# Mutating a minibinder against HypA

The target is hydrogenase maturation factor HypA from Actinomycetota, possibly a single domain of it.

Target sequence: MHELSIAQALVEQVEAARLANGGGRVVSVEIRVGEWRQVVPEILKSYFDHLSKGTPMEAARLEIDHVAASARCGSCSEVFALDDIFLICPACGSRACELLTGGELDLVGLELDT

Starting binder sequence: SRKRVFGPPESKERLAAAFRRFAERDLGVSSEEVDRYVAEIRSRRGRFVLRVRDHDILFFRDRGFYYFSVQ

Here is the predicted structure of the unmutated complex.
């Protein structure tokens, strides 16, 4: 189960960042999530809201910036969008492909009300 | 008072990448200008401020993580 674990880690990261920057109430949190990670945004937001109750980040907006998945074929150098669960080159059928984007799971930052 | 905080990347390289994305996307700074700021970010130690367009941007390290914030 990935969304709960991601939300737990995110809450820890946000609290650490909040304290490093002088505290205050968390108004919003921005993250980048690559589509290859197969995170369901509504589920992640639900876990985040639940875990943030009673904390300085309660009711903070969780803003998710989605990053499209793309890859490059190691055999023919074709760069292609990924909209399938398989990493297969559409030009030559090679499985020797490298993910270029879509694996992101980054805390971009937060907005504090101090 | 509202404050925007960016981070925490684990390295100077990831800090510089996060700054580049912010400066190019949000402040419209050219890639050439950003390269000079990035060089300074890599060379400077401790807590420091850079003036980028009309913003003072504070850079610092805390407990092994890097941050920057728009003042």
């Amino acid at each position: 189960m990935h969304e709960l674990s991601i939300a737990q880690a995110l809450v820890e990261q946000v609290e650490a960042a909040r304290l490093a920057n002088g505290g205050g109430r968390v108004v919003s949190v921005e993250i980048r999530v690559g589509e290859w990670r197969q995170v369901v945004p509504e589920i992640l937001k639900s876990y985040f809201d639940h875990l943030s109750k009673g904390t300085p980040m309660e009711a903070a907006r969780l803003e998710i910036d989605h990053v499209a998945a793309s890859a490059r074929c190691g055999s023919c150098s074709e760069v292609f969008a990924l909209d399938d669960i398989f990493l297969i080159c559409p030009a030559c059928g090679s499985r020797a492909c490298e993910l270029l984007t879509g694996g992101e799971l980054d805390l971009v930052g937060l907005e504090l009300d101090t | 008072s509202r404050k925007r905080v960016f981070g925490p990347p684990e390295s100077k390289e990831r800090l510089a990448a996060a700054f580049r994305r912010f400066a190019e996307r949000d402040l419209g700074v050219s890639s050439e200008e950003v390269d000079r700021y990035v060089a300074e970010i890599r060379s400077r130690r401790g807590r420091f401020v850079l003036r980028v367009r009309d913003h003072d941007i504070l850079f610092f390290r805390d407990r092994g993580f890097y941050y920057f914030s728009v003042q």

Every structure and every change in binding described here is a computed prediction, not a measurement.

## Variant 1

The binder takes four mutations: R to Y at position 2, V to W at position 5, G to Q at position 7 and R to Y at position 14. Their predicted effect on binding, judged against the baseline (the best design so far, here the starting one), is a reduction.

Three bulky aromatics enter the binder's first strand and first helix, and the loop between them loses a flexible glycine. Neither design has a reliable placement on the target, so no contact can be blamed. The starting design remains the baseline.

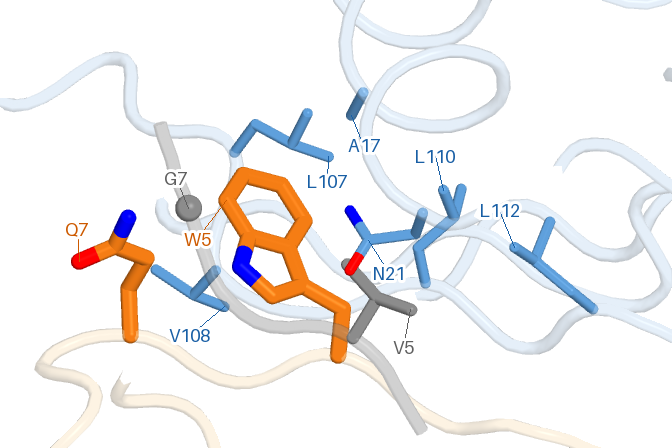
V to W at position 5 and G to Q at position 7, with old side chains in gray, new ones in orange and target residues, including N21, V108 and L110, in blue. Here and below, any dashes link polar atoms that lie close in one sampled model; the text counts only contacts that most of the models share.

## Variant 2

The mutation is R to K at position 21, in the binder's first helix. Its predicted effect on binding is negative.

Lysine keeps the positive charge but offers fewer hydrogen bonds than arginine. Whether that matters is unclear, because the binding arrangement is uncertain with either residue. The arginine stays.

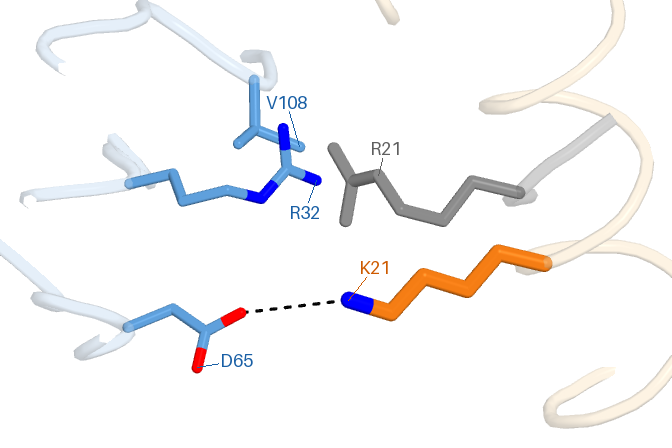
R to K at position 21, with target residues R32, D65 and V108.

## Variant 3

This variant combines V to T at position 5, G to E at position 7, R to E at position 21 and F to W at position 60. It may well bind the target less tightly than the baseline, according to the prediction.

The first strand becomes more polar, the loop and first helix become more negative, and the third strand gains a larger ring. There is still no trustworthy interface from which to separate these effects, and all four are dropped.

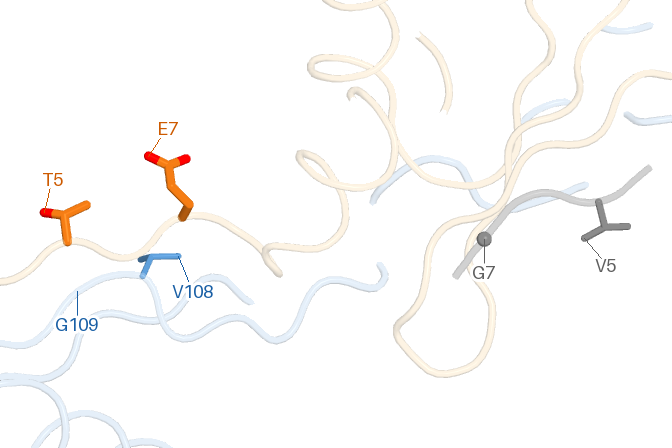
V to T at position 5 and G to E at position 7 beside target V108 and G109, with the old binder laid onto the new pose.

## Variant 4

Changing F to Y at position 60 likely disfavors complex formation in the model.

The only addition is a hydroxyl on a ring in the binder's third strand. Such a group is costly to bury without a partner, but the docking is too uncertain to show whether that happens here. The baseline is unchanged.

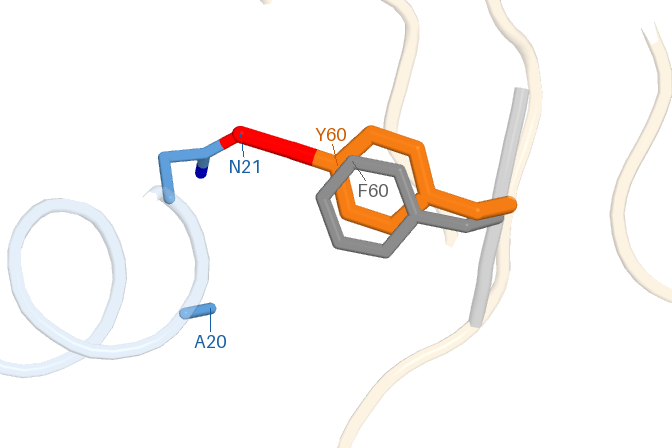
F to Y at position 60, with target residues A20 and N21.

## Variant 5

The mutations are K to Y at position 3 and D to G at position 62. Their computed effect on binding, relative to the baseline, is a reduction.

The binder's first and third strands each lose a charge, and glycine tends to destabilize strands. With no settled pose before or after, the cause stays open. Neither mutation is kept.

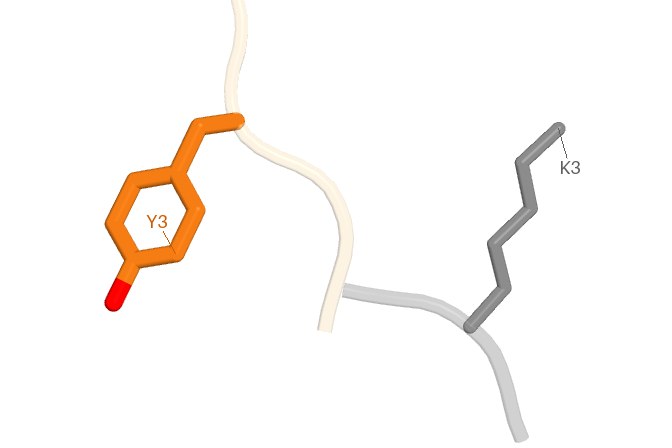
K to Y at position 3, with the old binder laid onto the new pose and no target residue close enough to draw.

## Variant 6

Here D to E at position 62 accompanies Y to P at position 67. The expected effect on binding is negative.

The first mutation only lengthens an acidic side chain. The second puts proline, which has no backbone NH to donate, into the binder's fourth strand. A disturbed sheet is plausible, but neither complex is defined well enough to confirm it. The pair is discarded.

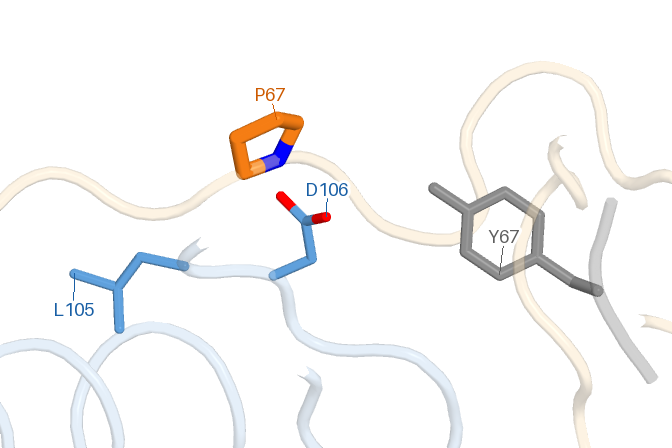
Y to P at position 67 near target L105 and D106, with the old binder laid onto the new pose.

## Variant 7

Taken alone, D to A at position 35 gives a variant that is predicted to bind about as tightly as the baseline.

Alanine suits the binder's second helix, but A35 makes no consistent contact with the target, which fits the neutral result. The starting design is still the baseline.

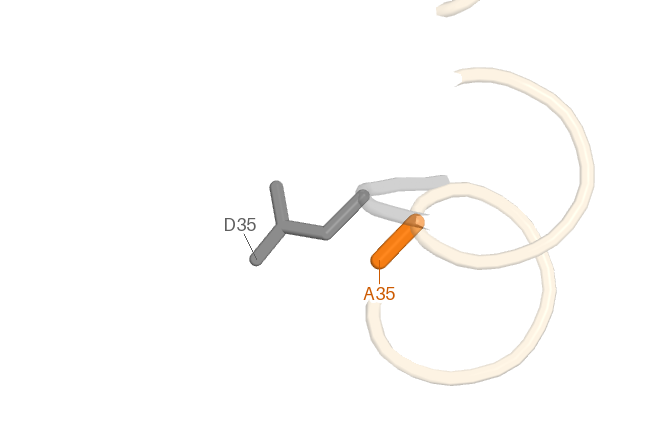
D to A at position 35, with no target residue close enough to draw.

## Variant 8

Together, K to G at position 3 and R to Y at position 14 likely disfavor formation of the modelled complex.

Two positive charges disappear, one from the binder's first strand and one from its first helix. Both positions have been changed in earlier unfavorable variants, but never alone, and the pose again remains unresolved. Both mutations are set aside.

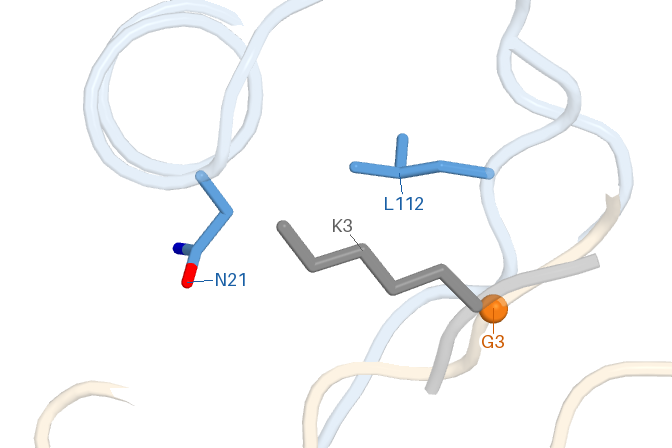
K to G at position 3, with target residues N21 and L112.

## Variant 9

The binder's first helix receives R to A at position 14 and A to E at position 16. The predicted effect on binding, judged against the baseline, is an improvement.

The starting design has no dependable pose to compare with, and neither A14 nor E16 holds a contact with the target. The benefit may be indirect, perhaps through helix packing or a less positive surface, and it cannot be assigned to either mutation. This variant becomes the baseline.

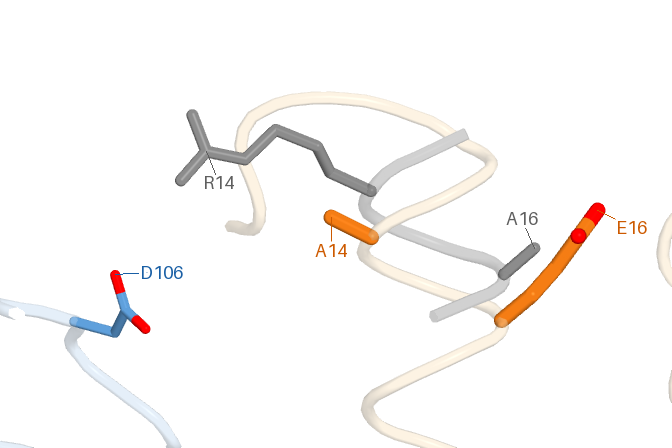
R to A at position 14 and A to E at position 16, with target residue D106.

## Variant 10

The mutation is F to L at position 60, in the binder's third strand. Its computed effect on binding is positive.

Binder F60 packs against A20 and N21 on a target helix, whereas L60 only grazes them, and binder Y67 now packs against target N21. A smaller hydrophobic side chain may let the sheet settle more comfortably against this helix. That would fit the unfavorable results with tyrosine and tryptophan, although both lack a reliable pose and tryptophan comes with other mutations.

There are apparent costs. Binder F6 loses its packing on target V108, binder R21 leaves target R32, and the salt bridge from binder R25 to target E30 breaks. Binder E10 also comes close to the like-charged target D106. A design can thus improve while giving up contacts, and L60 is carried forward.

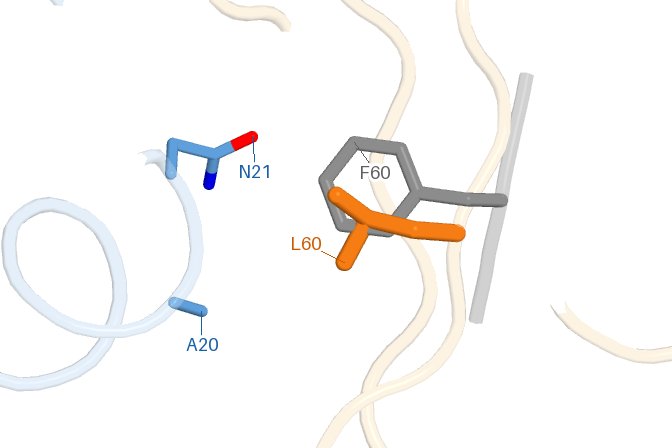
F to L at position 60, with target residues A20 and N21.

## Variant 11

This variant carries S to A at position 1, K to Q at position 3, R to A at position 4 and D to G at position 62. The prediction is that it may well bind far less tightly than the baseline.

All four original residues touch the target. Binder S1 hydrogen-bonds to target D113 and T114. Binder K3 hydrogen-bonds to the backbone of target N21 and pairs, backbone to backbone, with target L112. Binder R4 forms a salt bridge with target E30, and binder D62 rests on target A20.

After the mutations, the binder no longer has a reliable placement. Removing several side-chain contacts at once is a plausible cause, though their shares are unknown. The baseline stands.

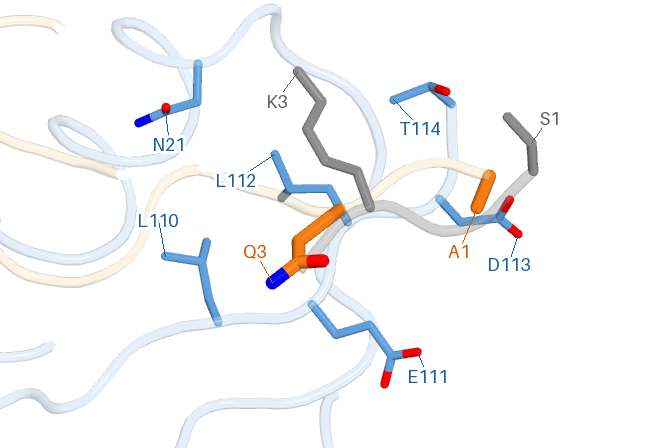
K to Q at position 3 and S to A at position 1 near target N21 and L110 through T114, with the variant laid onto the earlier design's pose.

## Variant 12

The combination of V to L at position 5 and L to K at position 60 likely disfavors complex formation, and by a large predicted margin.

Binder V5 does two jobs: its backbone pairs with target L110, and it packs against target N21, L110 and L112. Valine is compact and favors strands, so the longer leucine may fit poorly. Lysine at position 60, meanwhile, brings a charge to the spot beside target A20 and N21. Either could explain why the pose becomes uncertain, and neither is kept.

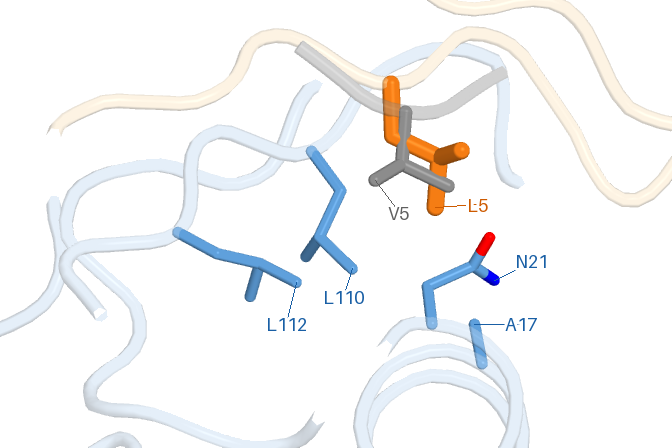
V to L at position 5, with target residues A17, N21, L110 and L112.

## Variant 13

The mutations are S to G at position 1 and Y to W at position 66. Their expected effect on binding, compared with the baseline, is an improvement.

Binder G1 gives up serine's side-chain hydrogen bond to target T114 and the backbone bond to target D113, but it holds T114 through its backbone. Position 66, in the binder's fourth strand, has no lasting target contact with either ring. Glycine may ease the geometry at the chain end, or tryptophan may support the fold, but the contacts do not decide between them. Both enter the baseline.

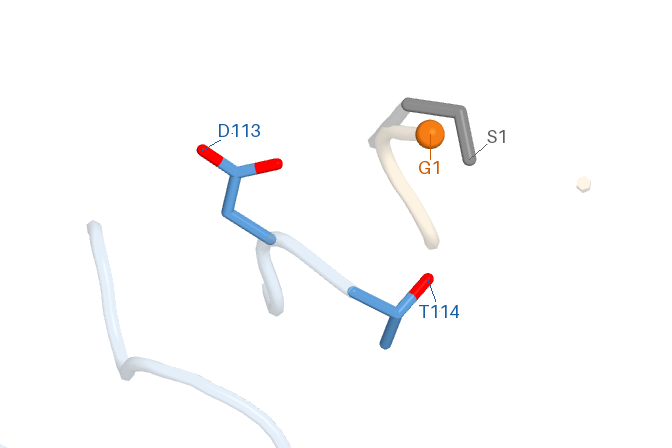
S to G at position 1, with target residues D113 and T114.

## Variant 14

Now G to Q at position 1 is paired with G to A at position 7. The predicted effect on binding is strongly negative.

Binder Q1 keeps the backbone bonds to target T114 and adds one to D113. Binder A7 keeps glycine's backbone pairing with target V108 and adds packing against L107, but neighboring binder P8 loses its own packing on L107. Binder E10 moves away from target D106, which should ease repulsion.

Much of this looks helpful, so the contacts explain the large drop poorly. One possibility is that the added methyl group at position 7 shifts the loop and displaces P8, though Q1 may also contribute. Both glycines stay.

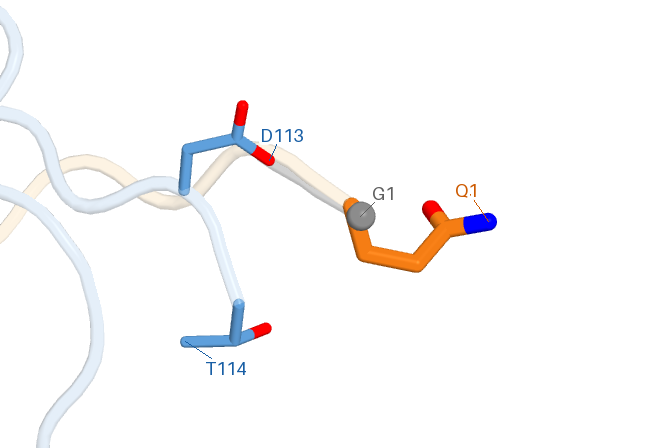
G to Q at position 1, with target residues D113 and T114.

## Variant 15

Four mutations come together: P to F at position 9, K to R at position 12, V to R at position 49 and F to R at position 65. In the model, this variant may well bind more tightly than the baseline.

The sites lie in the binder's first loop, first helix, second strand and fourth strand, and none makes steady contact with the target before or after. The visible change is that binder E10 no longer sits near target D106. Relieving that repulsion could help, as could added positive charge against an acidic target. Variant 14 also separates this pair, however, so that alone is no guarantee. All four mutations are carried forward.

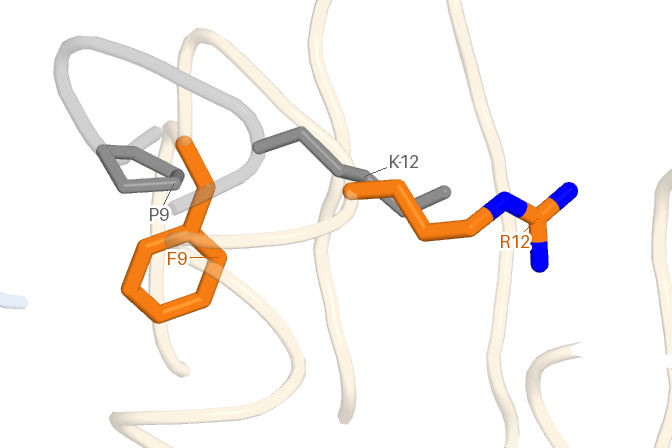
P to F at position 9 and K to R at position 12, with no target residue close enough to draw.

## Variant 16

Changing V to L at position 38 likely leaves formation of the predicted complex about the same.

This is a conservative hydrophobic swap in the binder's second helix, and neither residue engages the target consistently. The baseline keeps its valine.

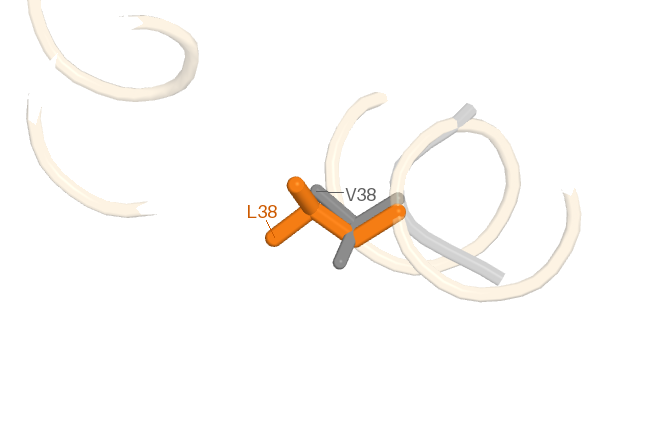
V to L at position 38, with no target residue close enough to draw.

## The resulting design

Variant 15 is the best design overall. It is predicted to bind far better than the starting design, and its interface is modelled with confidence. It differs from the start at G1, F9, R12, A14, E16, R49, L60, R65 and W66. Of these, only G1 is among the main target contacts, so much of the predicted gain appears to be indirect.

Final binder sequence: GRKRVFGPFESREALEAAFRRFAERDLGVSSEEVDRYVAEIRSRRGRFRLRVRDHDILFLRDRGRWYFSVQ

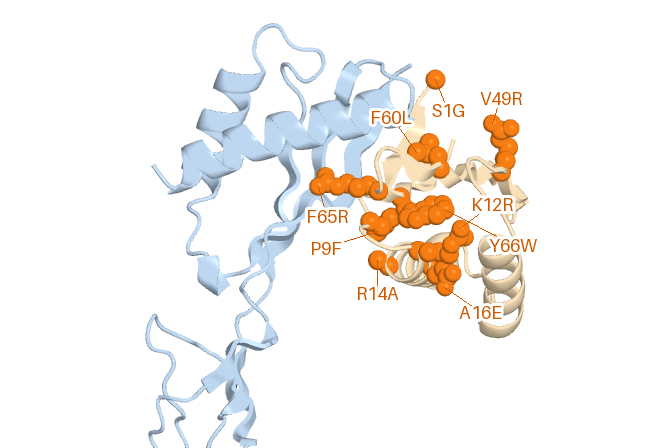
The whole final complex, with the target in pale blue, the binder in pale orange and the side chains that differ from the start as orange spheres.

## What HypA wants from a binder

The predictions favor a binder strand that pairs with the target's C-terminal strand and tail. Binder G1, K3, V5 and G7 make backbone hydrogen bonds with target T114, L112, L110 and V108, respectively.

Along that stretch, the favored design has a positive side chain at position 2, where arginine packs on target V27 and E111 and forms a salt bridge with E111. At position 3, a long hydrogen-bond donor, lysine, reaches the backbone of target N21. A compact hydrophobic valine at position 5 fits against target N21, L110 and L112. Glycines occupy positions 1 and 7, and P8 packs on target L107.

A second patch covers the target helix. The aromatic ring of binder Y67 lies against target A17, A20 and N21, and binder D62 rests on A20. Nearby, at position 60, the predictions favor a medium-sized hydrophobic leucine over phenylalanine.

The predictions argue against enlarging positions 5 and 7, placing a charge at position 60, stripping the side chains at positions 3, 4 and 62, or putting proline at position 67. Each warning comes from variants with several mutations, so none is established alone. Keeping acidic binder residues away from target D106 is also chemically sensible, although the predicted evidence for it is mixed.